# Reading the interface of a helical minibinder, one mutant at a time

The starting design was a 92-residue minibinder that laid its second and third helices against an AraC/XylS-type helix-turn-helix domain protein from Pseudomonas aeruginosa.

Target sequence: MLVELAAYLGGADLRRARTPRAQRDLAHEARRLLEANLGEPPASLELARQLGVGETTLRRIFKNEFGRSMLQYVRDRRLEIGRQMVREGRWQIAQIAYRLGYSSPENFTHAYRARFGHPPGRE

Starting binder: PPPPTPEEAEAERLVRRIYALFDEIRAYYAAGDSLAAGAALDEANELSLALQELVESGGWSTPASQAALARVEAEFNRLMNEYWRRYLRPDR

In silico complex, binder last:
């Protein structure tokens, strides 16, 4: 109980993340799980629970290893894959948006323009 | 009363900024502005990790500071999980 509470708060989750190597391994496992599920990624709490660490600890380890948050990672990866799909020209914009987990084509187009400077129709 | 130590002043500044970001995030959710909400969450993540460092390094390590950190983390996690629900795992 006290160990679990401390792990949840990130202050005493020492078994899973004591060494730099253990931290790197956890970060890469988290990245793998996010990458495999970009259309419906596990929520931060689910991912932390699966990996046996507190949410704050996971956030710190992931940011330290990859220089970006898990949220930033998912958003960036979705848009990178989306741009590739747009350039291939085999999919309608709506199909791309929904495949990548966007709630609407408009949300995808807005995020795409913000990231790449032009709408997906101008690729 | 004695002035705050530099660490206490930094922690107070971080907490104020973090709660301001929480208010912004809630407003962005109400406005449907996923990009602004995401950016505010990114900044809140940075600041909450900095706050945790102050607590863990001993510069702001008391029962009161532990409670304040826990409240910040609970609220951050609630807002982060709402972002995931709205924009990363939408209910279809």
């Amino acid at each position: 109980m006290l160990v679990e509470l401390a792990a949840y708060l990130g202050g005493a989750d020492l078994r899973r993340a004591r060494t730099p190597r253990a931290q790197r391994d956890l970060a890469h496992e988290a990245r793998r799980l996010l990458e495999a599920n970009l259309g419906e990624p596990p929520a931060s709490l689910e991912l932390a629970r699966q990996l046996g660490v507190g949410e704050t600890t996971l956030r710190r380890i992931f940011k330290n290893e990859f220089g970006r948050s898990m949220l930033q990672y998912v958003r960036d990866r979705r848009l990178e894959i989306g741009r590739q799909m747009v350039r291939e020209g085999r999919w309608q914009i709506a199909q791309i948006a929904y495949r990548l987990g966007y709630s609407s084509p408009e949300n995808f187009t807005h995020a795409y323009r913000a990231r790449f400077g032009h709408p997906p129709g101008r690729e | 009363p004695p002035p705050p130590t530099p660490e206490e002043a930094e922690a107070e500044r971080l907490v104020r900024r973090i709660y301001a970001l929480f208010d912004e995030i809630r407003a962005y959710y109400a406005a449907g502005d996923s990009l602004a909400a995401g950016a505010a969450l990114d900044e809140a993540n940075e600041l909450s990790l900095a706050l945790q460092e102050l607590v863990e390094s001993g510069g702001w390590s008391t029962p009161a500071s532990q409670a304040a950190l826990a409240r910040v983390e609970a609220e951050f996690n609630r807002l982060m999980n709402e972002y995931w629900r709205r924009y990363l795992r939408p209910d279809r």

All structures and binding effects described here came from computation, with nothing measured in the laboratory.

The binder's helix 2 made largely polar contacts with target Arg59, Arg60, Lys63, Gln72 and Arg75. Helix 3 ran from target Thr56 toward Leu71 and the loop around Pro41. Each mutant was compared with the template, the best design up to that point. Substitutions always refer to the binder.

## 1. Gly38Glu/Arg89Tyr

Binder Gly38, in helix 2, grazed target Leu71 and Arg75. Arg89, in the tail, lay against target Glu40 and Pro41, hydrogen-bonded to the Pro41 backbone and formed a salt bridge with target Glu46.

The predicted effect was negative, and the mutant could not be placed reliably. Tyrosine cannot replace a salt bridge, and glutamate may have crowded the glycine site, but either could have been responsible.

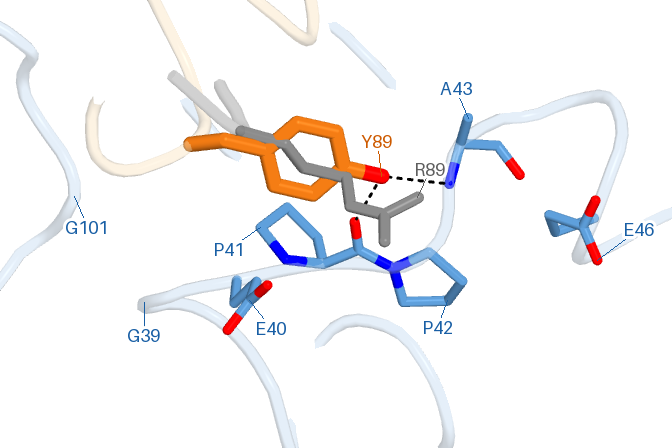
Arg89Tyr near target Glu40, Pro41 and Glu46, with the old side chain gray, the new one orange and target residues blue. In every panel, a dashed line is a polar contact in that particular model; the description keeps to bonds found in a majority of the models.

## 2. Ser48Ile/Glu73Lys

Binder Ser48, in helix 2, hydrogen-bonded to target Arg59. Glu73, in helix 3, rested on target Thr56 and hydrogen-bonded to it.

This pair was expected to hurt badly, and no dependable complex emerged. Lysine may have been repelled by the nearby Arg59, while isoleucine added greasy bulk at a polar site.

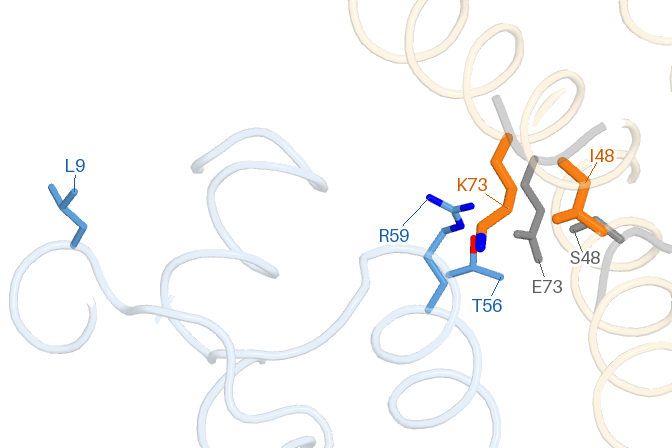
Ser48Ile and Glu73Lys with target Leu9, Thr56 and Arg59.

## 3. Asn77Glu/Trp84Tyr

In helix 3, binder Asn77 hydrogen-bonded to target Glu55 and Arg59, while Trp84 covered target Leu34, Pro41, Pro42 and Ala43.

Predicted binding was essentially unchanged. Glu77 leaned on target Leu45 but sat close to the like-charged Glu55. Tyr84 gave up Leu34, kept the loop contacts and hydrogen-bonded to the Pro42 backbone, suggesting that another aromatic ring could do much of tryptophan's job. The template was retained.

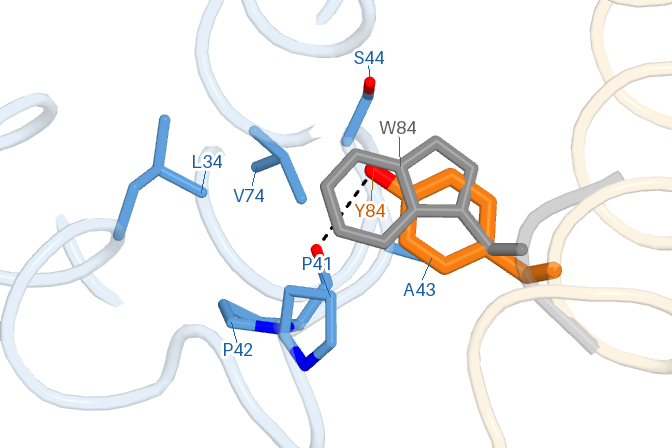
Trp84Tyr with target Leu34, Pro41, Pro42 and Ala43.

## 4. Asn81Val/Pro90Arg

Binder Asn81, in helix 3, brushed target Ala43, Ser44, Leu45 and Glu55. Pro90, in the tail, rested on target Ser103.

The substitutions were expected to hurt. Arg90 reached target Gly101 and the Tyr98 backbone, while Val81 only skimmed Ala43. The binder lost Asn77's bond to target Arg59, Trp84's contact with Leu34 and Tyr87's backbone bond to Arg78, which apparently outweighed the tail's new contacts.

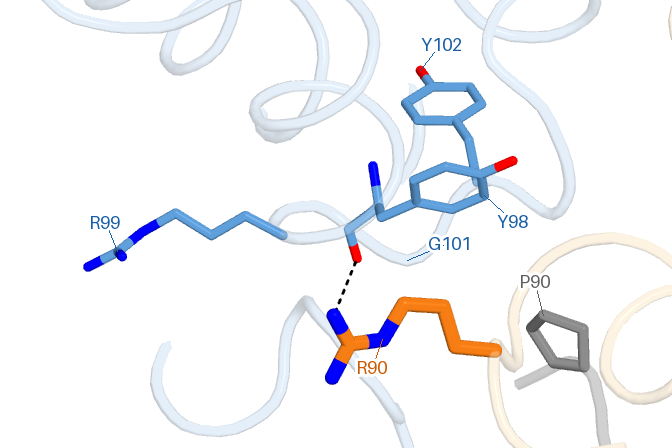
Pro90Arg near target Tyr98 and Gly101, with the old binder laid onto the new pose.

## 5. Asp42Tyr/Tyr87Ser

Binder Asp42, in helix 2, hydrogen-bonded to target Gln72 and paired with Arg75. Tyr87, late in helix 3, made a backbone hydrogen bond with target Arg78.

The predicted effect was strongly negative, leaving the binding mode uncertain. Replacing a compact acid with a neutral ring plausibly cost the salt bridge, though removing the ring at 87 may also have mattered.

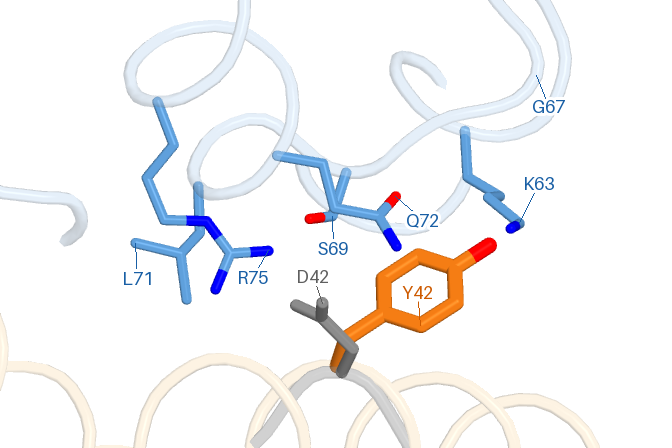
Asp42Tyr near target Gln72 and Arg75, with the mutant laid onto the template's pose.

## 6. Trp84Asn

This substitution changed only the binder tryptophan that spanned target Leu34 and the Pro41 to Ala43 loop.

It was expected to hurt, and the model settled on no trustworthy arrangement. A small polar amide probably could not cover the nonpolar patch that both tryptophan and tyrosine had occupied.

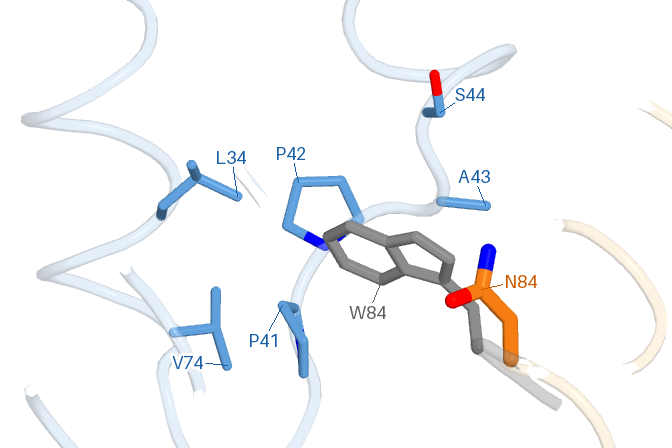
Trp84Asn near target Leu34, Pro41 and Pro42, with the mutant superposed on the template's pose.

## 7. Tyr83Arg

Binder Tyr83, in helix 3, lay against target Leu71.

Arginine had a strongly negative predicted effect, with no credible placement of the binder. The likely cause was the exchange of a ring suited to covering leucine for a positive charge near target Arg75.

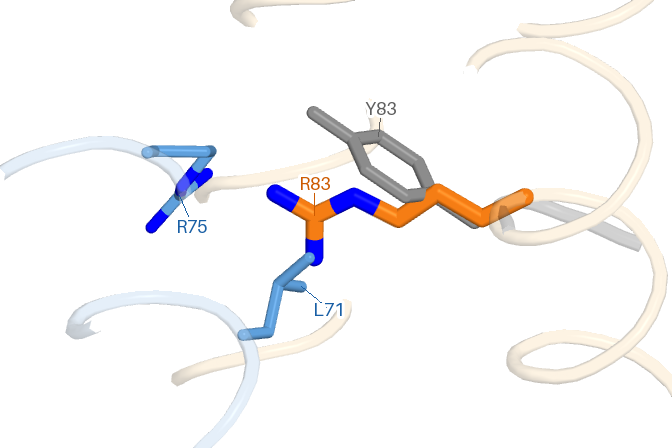
Tyr83Arg near target Leu71 and Arg75, with the mutant laid onto the template's pose.

## 8. Gln52Arg/Met80Asp

Binder Gln52, in helix 2, touched target Thr56 and hydrogen-bonded to Arg60. Met80, in helix 3, sat on target Leu71.

The predicted effect was about neutral. Arg52 kept the Thr56 contact without the hydrogen bond, and Asp80 traded Leu71 for a hydrogen bond to target Ser44. Binder Trp84 also gained target Val74. Gains and losses may have cancelled, and neither substitution was kept.

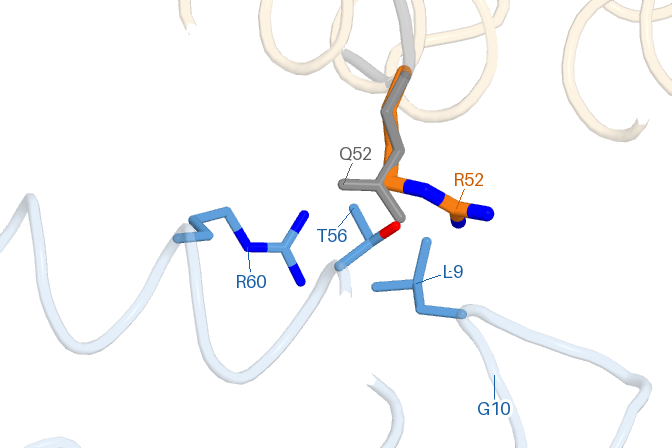
Gln52Arg with target Thr56 and Arg60.

## 9. Trp84Leu

Here leucine took the place of the binder's indole ring over target Leu34, Pro41, Pro42 and Ala43.

The change was expected to hurt severely, and the complex could not be modelled with confidence. Hydrophobicity alone therefore seemed insufficient. Together with the tyrosine and asparagine mutants, this suggested a need for a broad, flat ring against the prolines.

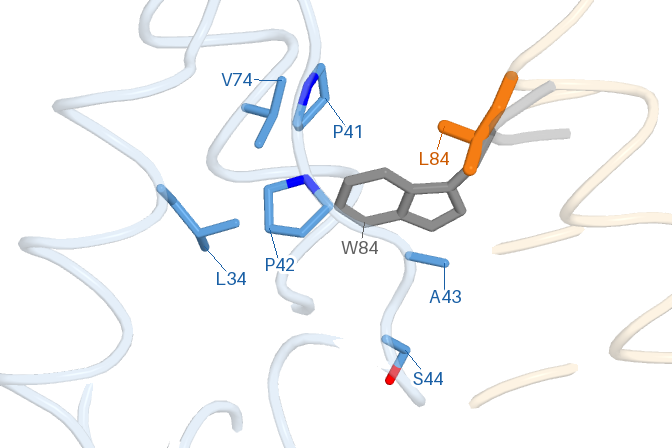
Trp84Leu with target Leu34, Pro41, Pro42 and Ala43.

## 10. Met80Ala/Asn81Ile

These neighbours in the binder's helix 3 had different roles: Met80 contacted target Leu71, while Asn81 lay loosely beside target Ala43 to Leu45 and Glu55.

Their joint predicted effect was negative. Ala80 made no lasting contact, and Ile81 just reached target Leu45. Binder Glu56 gained a salt bridge with target Arg60, but Asn77 lost its bond to Arg59 and Trp84 lost Leu34. Both losses had also accompanied Asn81Val, hinting that a β-branched residue here disturbed the seating of the helix.

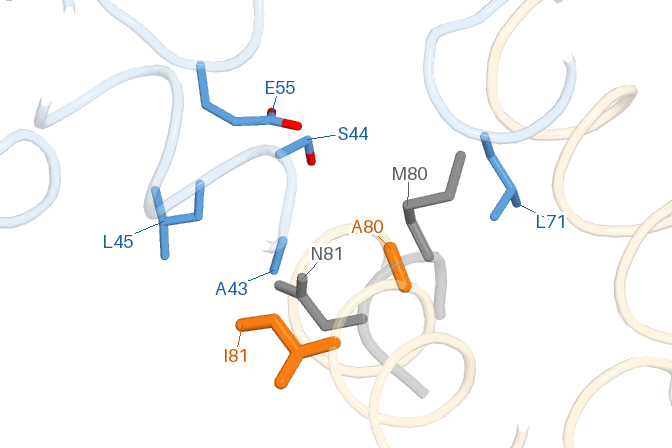
Met80Ala and Asn81Ile with target Ser44, Leu45, Glu55 and Leu71.

## 11. Asn45Tyr/Ser48Tyr

Binder Asn45 and Ser48, a turn apart in helix 2, both hydrogen-bonded to target Arg59.

The predicted effect was heavily negative, and no reliable pose remained. Two large rings probably could not fit where small polar groups had approached the arginine, though their separate effects were unknown.

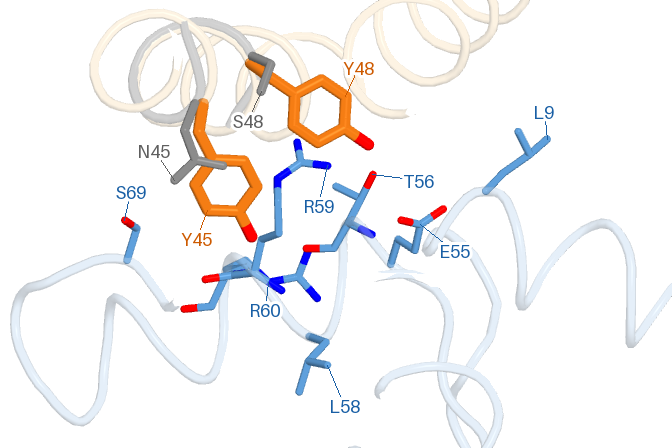
Asn45Tyr and Ser48Tyr around target Arg59, with the mutant superposed on the template's pose.

## 12. Asp42Glu/Tyr87Asp

Binder Asp42 engaged target Gln72 and Arg75, and Tyr87 met target Arg78 through a backbone hydrogen bond.

The pair was expected to hurt greatly, with the binder's position left unresolved. Preserving the charge at 42 was thus not enough. Glutamate may have been too long, or the tyrosine ring, also removed in mutant 5, may have mattered more than its backbone contact suggested.

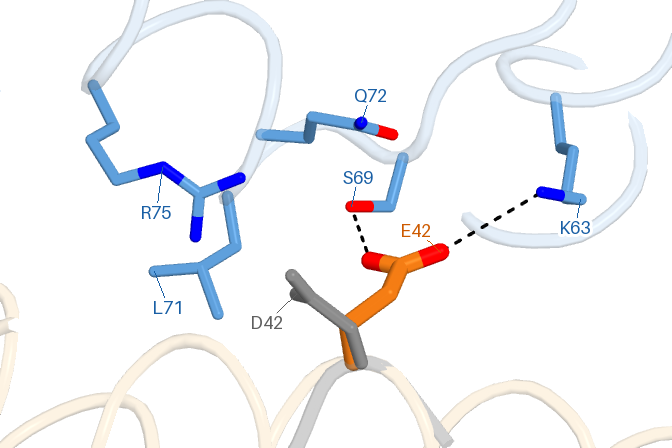
Asp42Glu with target Gln72 and Arg75.

## 13. Phe76Ala

Binder Phe76, in helix 3, lay against target Arg59.

A large negative effect was predicted for alanine, and no convincing complex formed in the model. An aromatic face can support arginine's long chain and flat charged tip, which a methyl group cannot. The ring may also have braced the binder's own helices.

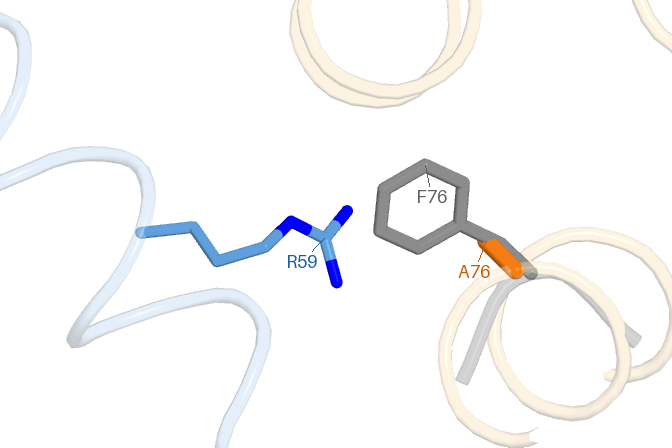
Phe76Ala beside target Arg59, with the mutant laid onto the template's pose.

## 14. Leu88Phe

At the end of helix 3, binder Leu88 contacted target Leu71, Val74 and Arg78, and made a backbone hydrogen bond with Arg78.

The substitution made no appreciable predicted difference. Phe88 kept Val74 and Arg78 and exchanged Leu71 for Pro41, while binder Arg89 lost its hold on that proline. The larger side chain apparently just redistributed contacts, and leucine stayed in the template.

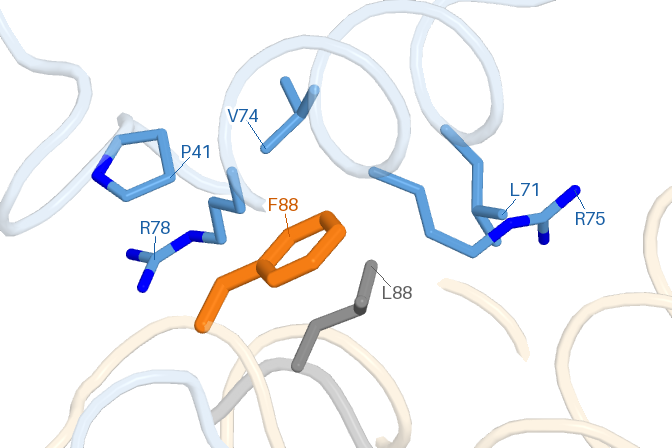
Leu88Phe with target Pro41, Leu71, Val74 and Arg78.

## 15. Glu73Asp/Met80His

Binder Glu73 touched and hydrogen-bonded to target Thr56, while Met80 rested on target Leu71.

The predicted effect was positive, and this mutant became the template. Asp73 kept the Thr56 interactions and added a salt bridge with target Arg59, whereas His80 only brushed target Ser44 and Leu71. The shorter acid plausibly placed its charge better, consistent with the poor showing of the Lys73 mutant, although histidine's share was not isolated.

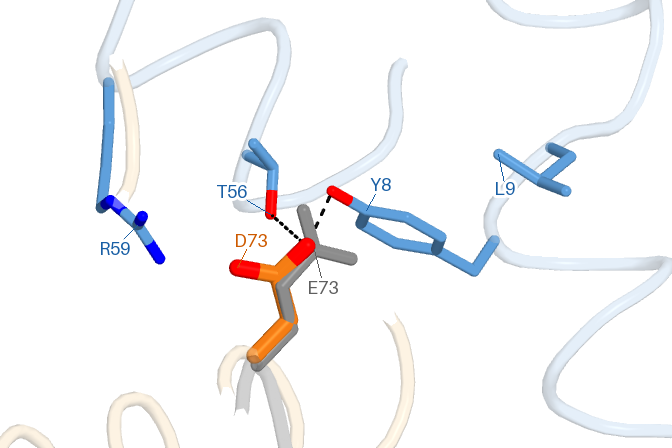
Glu73Asp with target Thr56 and Arg59.

## 16. Leu88Thr/Asp91Arg

In the new template, binder Leu88 contacted target Leu71 and Val74 and kept its backbone bond with Arg78. Asp91, in the tail, had no consistent partner.

These substitutions were expected to hurt. Thr88 retained only the backbone bond, Arg91 grazed target Tyr98, and binder Arg89 no longer rested on target Glu40. Since phenylalanine had been tolerated at 88, the loss of hydrophobic bulk was a likely cause.

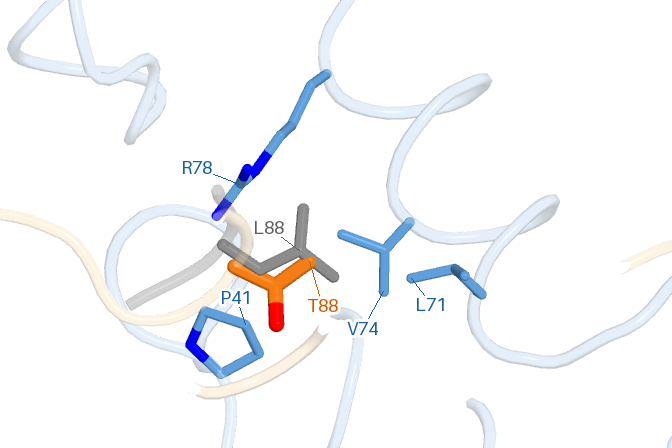
Leu88Thr with target Leu71, Val74 and Arg78.

## 17. Leu69Tyr

Binder Leu69, early in helix 3, made no persistent contact with the target.

Tyrosine was expected to help and was carried forward. It only skimmed target Thr56, too little to explain the gain. Farther away, binder Trp84 gained target Met70 and Arg89 gained Pro42, while Ser48 lost its bond to Arg59. The ring may have subtly reseated the binder, and the Ser48 bond appeared dispensable.

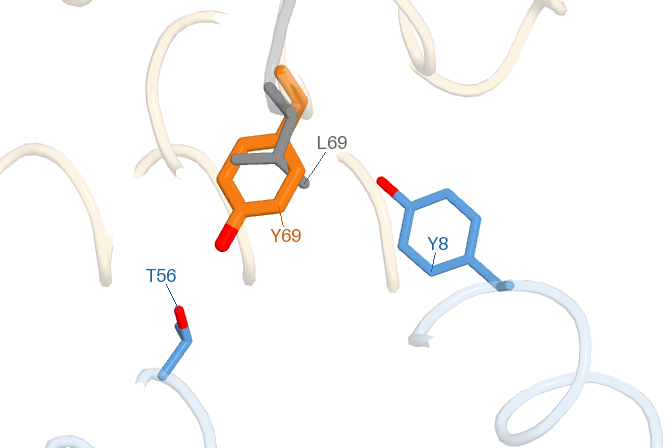
Leu69Tyr with target Tyr8 and Thr56.

## 18. Leu49Phe/Ala70Ile

Binder Leu49, in helix 2, leaned on target Arg60. Ala70, in helix 3, had no stable contact with the target.

The predicted effect was strongly positive, and both substitutions were kept. Phe49 spread across target Arg59, Arg60 and Lys63, while Ile70 reached target Glu4 and Tyr8. Binder Gln66 now touched target Leu2 and hydrogen-bonded to the backbone of Met1 and Glu4. The ring probably suited the long basic side chains, and isoleucine may have helped recruit the target's N-terminal helix, but the credit could not be divided.

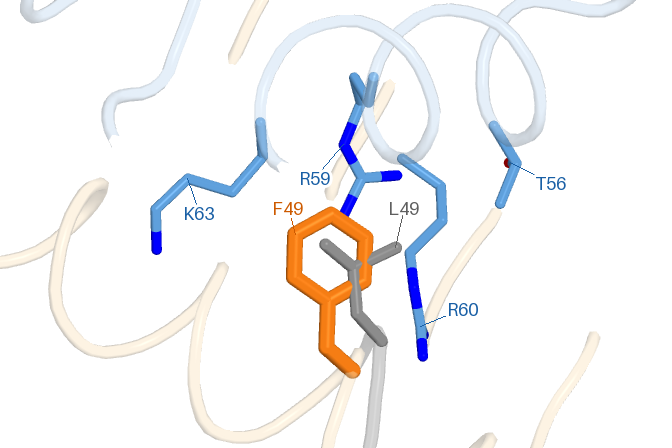
Leu49Phe with target Arg59, Arg60 and Lys63.

## What this target asks of a binder

The best design carried Leu49Phe/Leu69Tyr/Ala70Ile/Glu73Asp/Met80His. Its predicted binding was far better than that of the starting design, and its interface was modelled with confidence.

Final binder: PPPPTPEEAEAERLVRRIYALFDEIRAYYAAGDSLAAGAALDEANELSFALQELVESGGWSTPASQAAYIRVDAEFNRLHNEYWRRYLRPDR

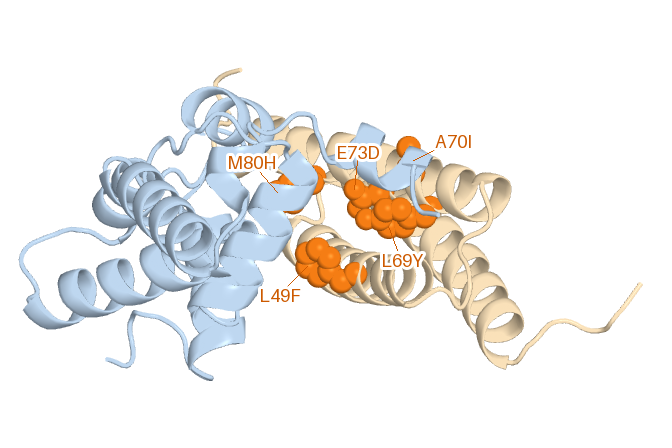
The final complex, with the target pale blue, the binder pale orange and side chains that differ from the start as orange spheres.

The predictions favored aromatic rings at binder positions 76, against target Arg59, 83, against Leu71, and 84, over Leu34 and the proline loop. These had the clearest support from single substitutions. Position 88 suited a large hydrophobic side chain near target Val74.

Around the target's basic surface, the favored design combined Phe49 with the small polar Asn45 and with Asp73, which paired with Arg59. It retained Asp42 opposite target Arg75, and Arg89 opposite target Glu40 and Glu46. Larger side chains at 69 and 70 were also favored, and in the final model they lay against target Leu5 and Tyr8, respectively.

The predictions argued against removing the rings at 76, 83 or 84. With less certainty, because the changes came in pairs, they also disfavored positive charge at 73, bulk at 45 and 48, β-branched residues at 81, a small polar residue at 88, and replacing Asp42, Tyr87 or Arg89.